Antibody swaps against a DUF2288 protein

The target is a DUF2288 domain-containing protein from a Cellvibrionales bacterium. Its site combines a helical surface, including Arg19, Glu20, Arg23 and Phe24, with neighbouring strands and loops. The binder is an antibody Fv.

Target sequence: MNDNMLDNIYEQTSKIAWRELARFFAGGKVLLVDNSLNLVEVAAAVSSDSTKVVSQWVGANQLAAVSDEQALDWHQKDEHLWAVVTAPWVLVQLIKKQ

Starting antibody: VH: QVQLQESGPGLVKPSETLSLTCTVSGGSISTPFINWGWIRQPPGKGLEWIGSIDYGLPPDYNPSLKSRVTISVDTSKNQFSLKMNSMTAADTAVYYCARTPSSSDSDSDYYYYDAYAYWGQGTLVTVSS VL: QSALTQPPSVSGAPGQRVAISCTGSSANIGAGNDVHWYQQLPRTAPKLLIYGNSNRPSGVPDRFSGSQSGTSASLVITGLQPEDEADYFCQSLDSSLNAWVFGTGTKVTVL

The two are predicted to dock like this:
């Protein structure tokens, strides 16, 4: 994993309202990254096809699909998230509160 | 300022393949979370979404057209394209390319939205022998 | 394939109020997906008029307003003016089809 990859992923990471991610959710393309993880590093691992570490995160529920119940809650609250595209996924992470 | 321009043939014979290209200026096709769409409108009728692509993700297609449509991106030319096989007279329409807004657009305090804010002028495609 | 249903036409005199309905289903508007509205003047491309149910882009007059409730949405034009004579289309995401769907379109005529 090199600095150019991490910088590119960082530059492509955006703050987006959940309601604007509806098309990706409908297509089953959205994965939620737990706040214990660094979103850019997770995206880099997914981009690099780092199967072992990604499997560990999935097994620990640190990387998981968004449920219909979560999606409805986020829509009702007008939730905003960090989001980044790493083919074929859109990875999202809740914005930490102070 | 972002501009979109459709190009391609105005006349296509039945059973042949339509190829259209949308050339983008004033912005990059590679910008994340921008949706690049193809929409058509038969003369005197309504709008039909054909399909779209977000850079870095597989395209999405209208299920009624999916078997004969391909959308692709050429980043070196800052273009995205539509191919539609097996054209019939029912495919005669004005074809538009369009894109959604982004937070970097200069006249907005908006975040990303899933509405088509920028449209090309449209190009009429007639399917006739 | 499902479309969002709109009345084919509505009309009003200058200064009057007109409303355009957009009726969807549980798979699109009723799934919580936003509704967008487009104005299409004769021989021109559509123009985004309302996005995210009720927001106006810069340059759209405040006599245009949108709302959404249940499986339906509404576009209201107050103080109708001759330049408002156009076709109007609603749009939403259909979550079951994973597809954008447009409304059937409404012609607004200014008398």
């Amino acid at each position: 994993m090199n600095d150019n990859m991490l910088d590119n992923i960082y530059e492509q990471t955006s703050k987006i309202a959940w309601r604007e991610l509806a098309r990706f959710f409908a297509g089953g393309k959205v994965l939620l990254v737990d706040n214990s993880l660094n979103l850019v590093e997770v995206a880099a691992a997914v981009s690099s096809d780092s199967t072992k570490v990604v499997s560990q995160w999935v097994g620990a529920n640190q990387l998981a699909a968004v449920s219909d119940e979560q999606a409805l809650d986020w829509h009702q609250k007008d939730e905003h998230l960090w989001a980044v595209v790493t083919a074929p996924w859109v990875l999202v992470q809740l914005i930490k509160k102070q | 300022q972002v501009q979109l321009q459709e190009s391609g043939p105005g006349l296509v014979k039945p059973s042949e393949t339509l190829s259209l290209t949308c050339t983008v200026s004033g912005g990059s096709i590679s910008t994340p979370f921008i949706n690049w769409g193809w929409i058509r409108q038969p003369p005197g009728k309504g709008l039909e979404w054909i399909g779209s692509i977000d850079y870095g993700l597989p395209p999405d297609y209208n299920p009624s057209l999916k078997s004969r449509v391909t959308i692709s991106v050429d980043t070196s030319k800052n273009q995205f394209s539509l191919k539609m096989n097996s054209m019939t007279a029912a495919d005669t329409a004005v074809y538009y390319c369009a894109r959604t807004p982004s937070s970097s657009d200069s006249d907005s305090d908006y975040y990303y939205y899933d509405a088509y804010a920028y449209w090309g002028q449209g190009t009429l495609v007639t399917v006739s022998s | 394939q499902s479309a969002l249903t709109q009345p084919p036409s509505v009309s009003g005199a200058p200064g009057q109020r007109v409303a355009i309905s957009c009726t969807g289903s549980s798979a699109n508007i009723g799934a919580g997906n936003d509704v967008h509205w487009y104005q299409q003047l004769p021989r021109t491309a559509p123009k985004l008029l309302i996005y995210g149910n009720s927001n106006r882009p810069s340059g759209v007059p405040d006599r245009f307003s949108g709302s959404q409730s249940g499986t339906s949405a509404s576009l209201v034009i107050t103080g109708l003016q001759p330049e408002d004579e156009a076709d109007y289309f609603c749009q939403s995401l259909d979550s079951s089809l994973n597809a954008w769907v447009f409304g059937t379109g409404t012609k607004v005529t200014v008398l």

Antibody residues are marked HC (heavy chain) or LC (light chain) and numbered sequentially along each chain; unmarked residues are the target's. All structures and effects on binding are computed, not measured. Each variant is compared with the working design, the best so far, which changes only where stated.

1. What does HC D54E, in CDR-H2, do? Result: The variant is expected to be a weaker binder. HC Asp54 forms a salt bridge with Arg23 and rests against Phe24. Glutamate keeps both contacts and adds packing on Arg23, so the contacts do not explain the decline; the longer side chain may fit less comfortably.

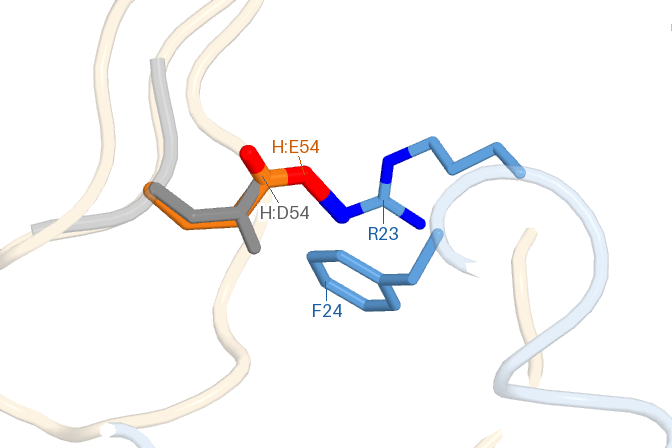
HC D54E beside Arg23 and Phe24, with the old side chain gray, the new one orange and target residues blue. The close-ups each come from a single predicted structure, whose polar contacts are dashed; the text follows the consensus of the predictions, so the two can differ.

2. How does HC P58I, in the same loop, fare? Result: The swap is predicted to be harmless, but no improvement. Proline only grazes Lys29 and Pro88, and isoleucine only Lys29, suggesting a peripheral position. Elsewhere, LC Asp34 gains packing on Arg19 while HC Tyr112 loses it on Ile16.

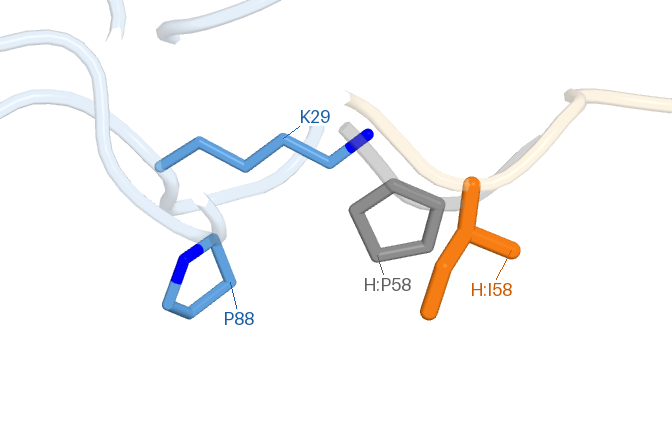
HC P58I with Lys29 and Pro88.

3. What follows from HC D54W? Result: It comes out far behind in the prediction, and no reliable complex is obtained. Tryptophan cannot reproduce the aspartate's salt bridge with Arg23, and its bulky ring may crowd Phe24.

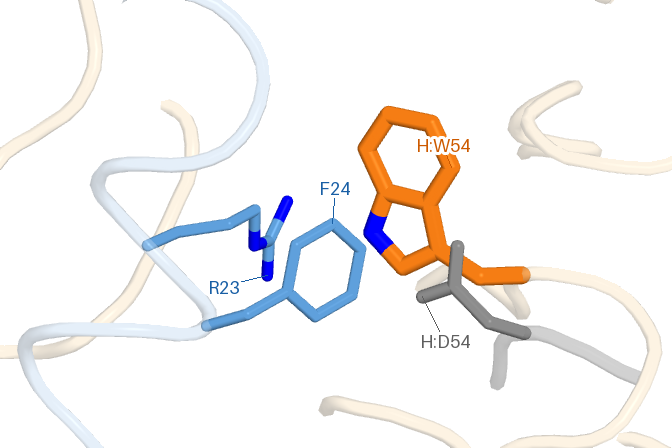
HC D54W with Arg23 and Phe24.

4. And HC D54H? Result: A much weaker binder is expected, with its placement uncertain. Histidine is polar and smaller than tryptophan, but it too lacks a negative charge to offer Arg23, which probably matters.

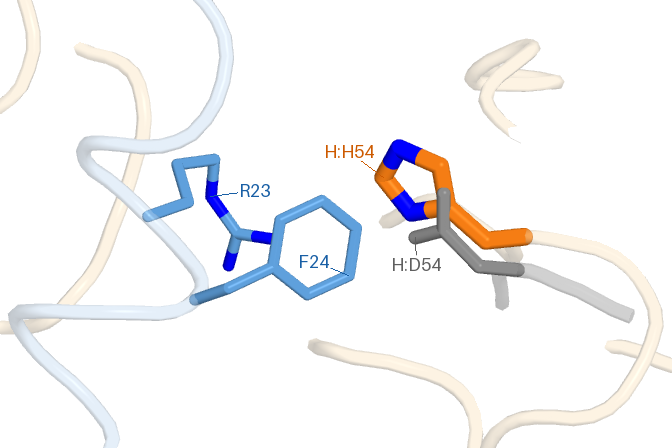
Arg23 and Phe24 around HC D54H.

5. What happens when HC F33Y, in CDR-H1, is paired with LC L93S, in CDR-L3? Result: The pair is predicted to be very harmful, leaving no trustworthy model of the complex. HC Phe33 sits in a largely hydrophobic pocket formed by Ser14, Ile16, Leu21, Phe24, Ala83, Val84, Val85 and Val90. LC Leu93 lies against Ala22 and Arg23. Both swaps bring hydroxyls into nonpolar contacts, and this variant cannot separate their effects.

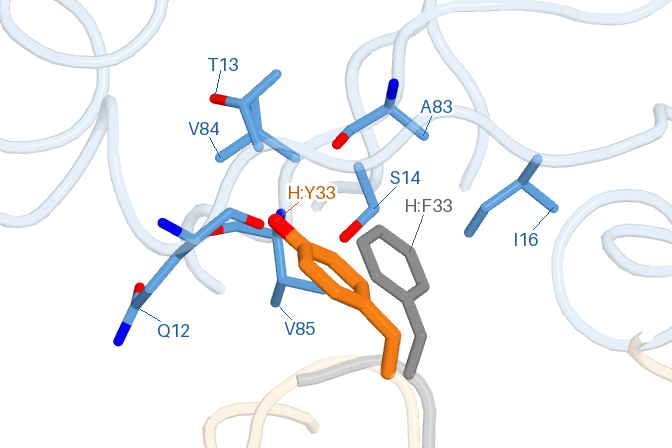
HC F33Y near Ser14, Ile16, Ala83 and Val85, with the variant laid onto the earlier design's pose.

6. What about HC F33H with HC P58Q? Result: The variant falls far behind in the prediction and cannot be placed with confidence. A smaller, polar histidine seems a poor substitute for phenylalanine among Ile16, Leu21 and Val85. HC Pro58 makes little contact and tolerated isoleucine, so suspicion falls on the histidine, though neither swap is isolated.

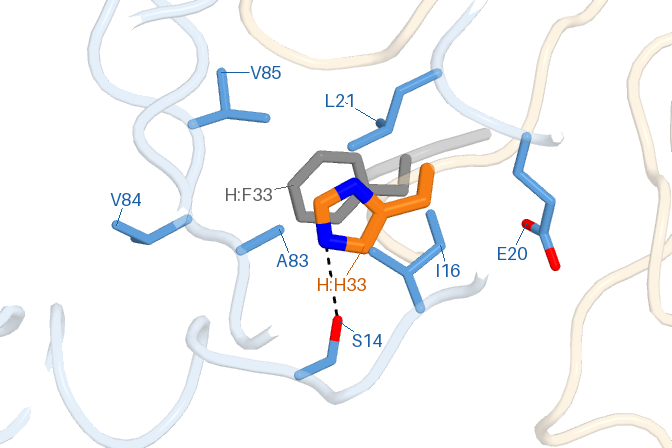
HC F33H among Ile16, Leu21, Ala83 and Val85.

7. How does HC D54L compare? Result: It is expected to be a far weaker binder, and its binding position is unresolved. Leucine resembles aspartate in shape and could in principle pack against Phe24, but cannot pair with Arg23. Together with the other swaps here, this suggests that both negative charge and short reach matter.

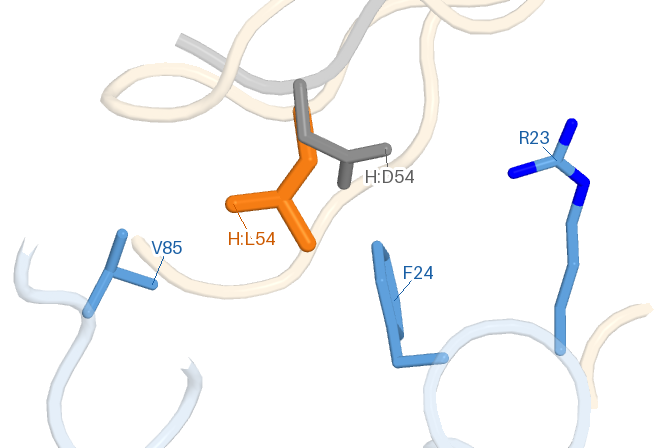
HC D54L with Arg23, Phe24 and Val85.

8. What does HC F33Y do alone? Result: The prediction puts it far behind, without a dependable structure. One added hydroxyl is therefore enough for a large setback, plausibly because the pocket around HC Phe33 is snug and nonpolar. The effect of LC L93S in variant 5 remains unknown.

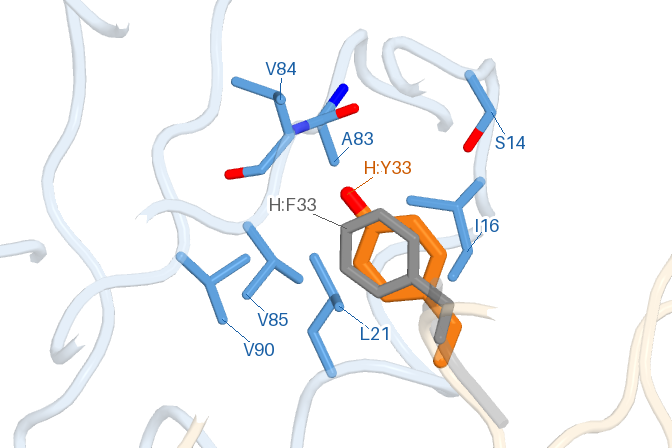
HC F33Y with Ile16, Leu21, Val85 and Val90.

9. Where does HC L57E, in CDR-H2, lead? Result: This swap is predicted to be severely harmful, and no convincing complex emerges. HC Leu57 covers Phe24, Val85 and Pro88. Glutamate would probably pay to shed its water against these nonpolar residues, none of which can balance its charge.

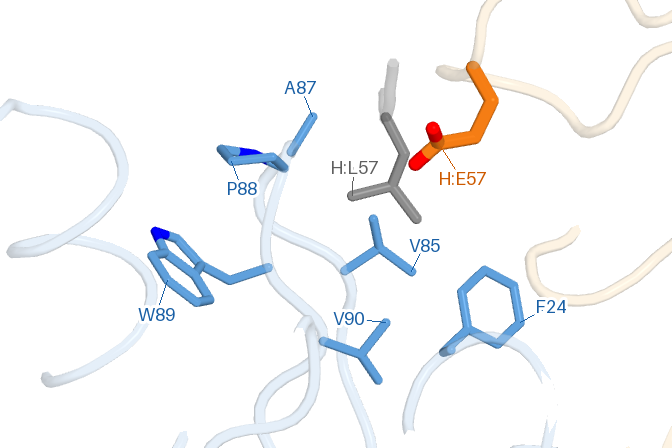
HC L57E beside Phe24, Val85 and Pro88.

10. What is the effect of HC Y111F, in CDR-H3? Result: It comes out about level in the prediction and is not kept. Tyrosine brushes Lys15, whereas phenylalanine brushes Glu20. With so little contact, the hydroxyl appears to contribute little at this stage.

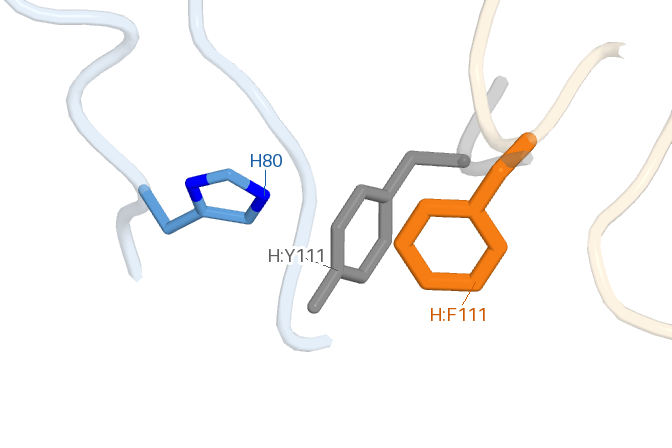
HC Y111F and His80, with the old binder laid onto the new pose.

11. How do HC P101G, in CDR-H3, and LC W100F, in CDR-L3, fare together? Result: The variant is expected to be a stronger binder and becomes the working design. HC Pro101 had no steady target contact, and glycine just reaches Glu20. LC Phe100 skims Arg23 as tryptophan did, while HC Tyr112 loses its packing on Ile16. These contacts do not explain the gain. A freer backbone or smaller ring might let the loops settle, but neither swap can be credited alone.

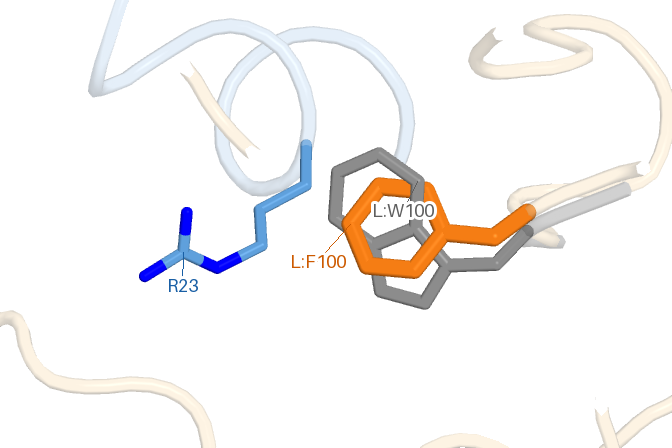
LC W100F next to Arg23.

12. What does HC D114G, in CDR-H3, bring? Result: It is predicted to be helpful and is carried forward. In the working design, HC Asp114 has a salt bridge with Arg23. Glycine gives that up and hydrogen-bonds to Glu20 through its backbone. New backbone hydrogen bonds also join HC Tyr113 to Glu20 and LC Gly52 to Arg19, and LC Phe100 now packs against Arg23. The aspartate lay near the like-charged Glu20 in the starting design, so removing it may let the loop approach more closely.

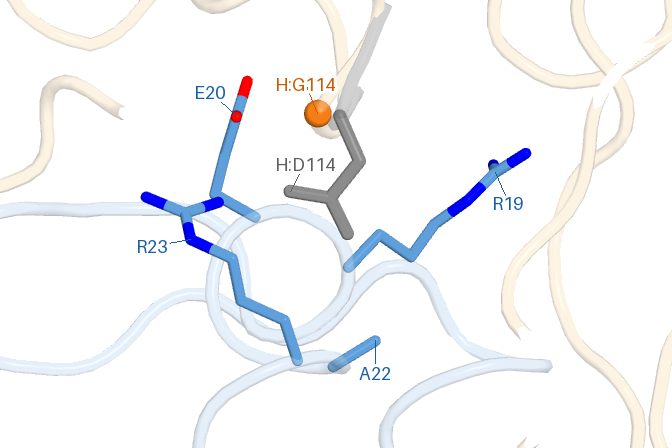
HC D114G with Arg19, Glu20, Ala22 and Arg23.

13. What comes of LC L93E? Result: The variant trails by a wide margin in the prediction, with no reliable placement on the target. Leucine packs against Ala22 and Arg23. Although glutamate could in principle pair with arginine, this spot seems to need nonpolar contact with the helix instead.

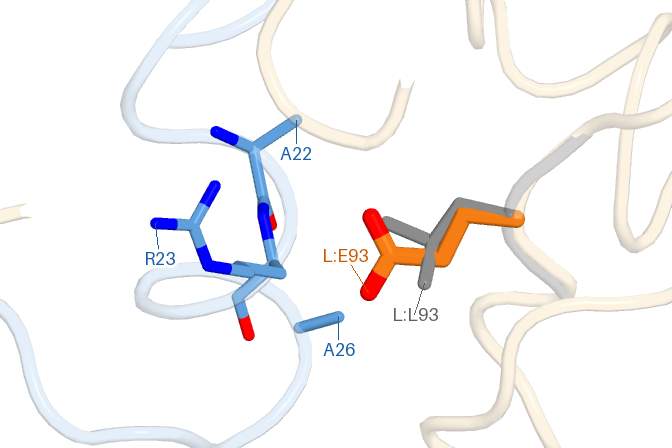
LC L93E near Ala22, Arg23 and Ala26, with the variant laid onto the earlier design's pose.

14. What does HC F33Y do in the present working design? Result: It is again expected to be a much weaker binder. This time a complex is modelled: tyrosine hydrogen-bonds to the backbone of Ala83 and Val84, and HC Pro58 gains a backbone hydrogen bond to Lys29. The ring retains packing on Ile16, Ala83 and Val85, but loses it on Ser14, Leu21, Phe24, Val84 and Val90, along with the residue's backbone hydrogen bond to Arg23. The new bonds apparently cannot repay the lost fit.

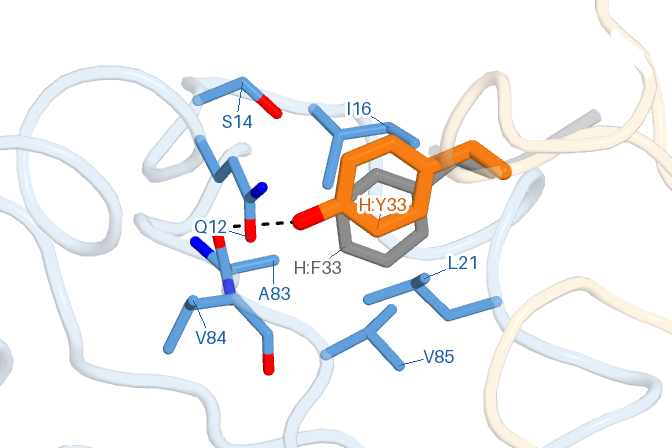
HC F33Y among Ile16, Leu21, Ala83, Val84 and Val85.

15. How does LC G32F, in CDR-L1, fare? Result: It comes out ahead in the prediction and becomes the working design. Glycine offered only a backbone hydrogen bond to His75. Phenylalanine lies against Phe25, Asp68, Ala71 and Leu72, probably burying a mostly hydrophobic patch that glycine could not cover. His75 now hydrogen-bonds with the LC Ala31 backbone and with LC Asp34.

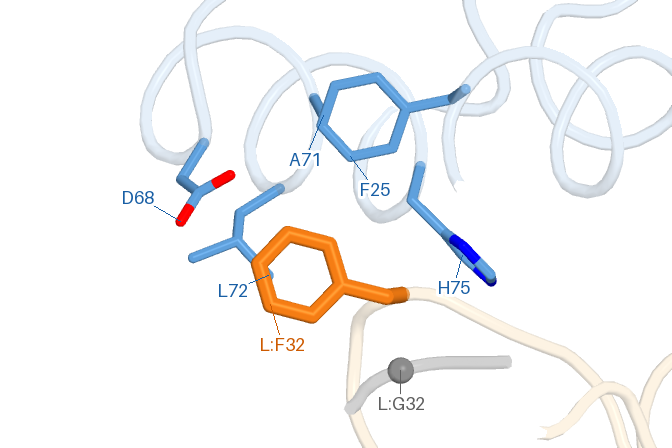
LC G32F with Phe25, Asp68, Ala71, Leu72 and His75.

The best design overall is variant 15, carrying HC P101G, HC D114G, LC G32F and LC W100F. It is expected to be a far stronger binder than the start, and its interface is modelled with confidence.

Final antibody: VH: QVQLQESGPGLVKPSETLSLTCTVSGGSISTPFINWGWIRQPPGKGLEWIGSIDYGLPPDYNPSLKSRVTISVDTSKNQFSLKMNSMTAADTAVYYCARTGSSSDSDSDYYYYGAYAYWGQGTLVTVSS VL: QSALTQPPSVSGAPGQRVAISCTGSSANIGAFNDVHWYQQLPRTAPKLLIYGNSNRPSGVPDRFSGSQSGTSASLVITGLQPEDEADYFCQSLDSSLNAFVFGTGTKVTVL

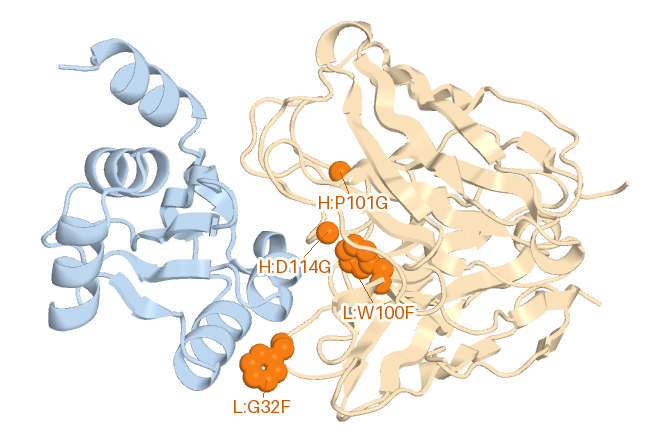
The final complex, with the target pale blue, the antibody pale orange and side chains that differ from the start as orange spheres.

What does this target want from a binder? The predictions favor nonpolar side chains on its hydrophobic surfaces: HC Phe33 in the pocket lined by Ile16, Leu21 and Val85, HC Leu57 over Phe24 and Pro88, LC Leu93 against Ala22 and Arg23, and LC Phe32 by Phe25 and Leu72. They favor a short acid, HC Asp54, facing Arg23, and HC Gly114 near Glu20, where CDR-H3 binds through its backbone. HC Gly101 and LC Phe100 are supported only as a pair. Salt bridges from HC Asp60 to Lys29 and LC Asp34 to Arg19 persist, but were never tested by a swap.

The predictions argue against polar rings at HC 33, glutamate at HC 57 or LC 93, and lengthening or neutralizing HC Asp54. An added hydrogen bond or charge is no sure gain when it comes at the cost of close packing.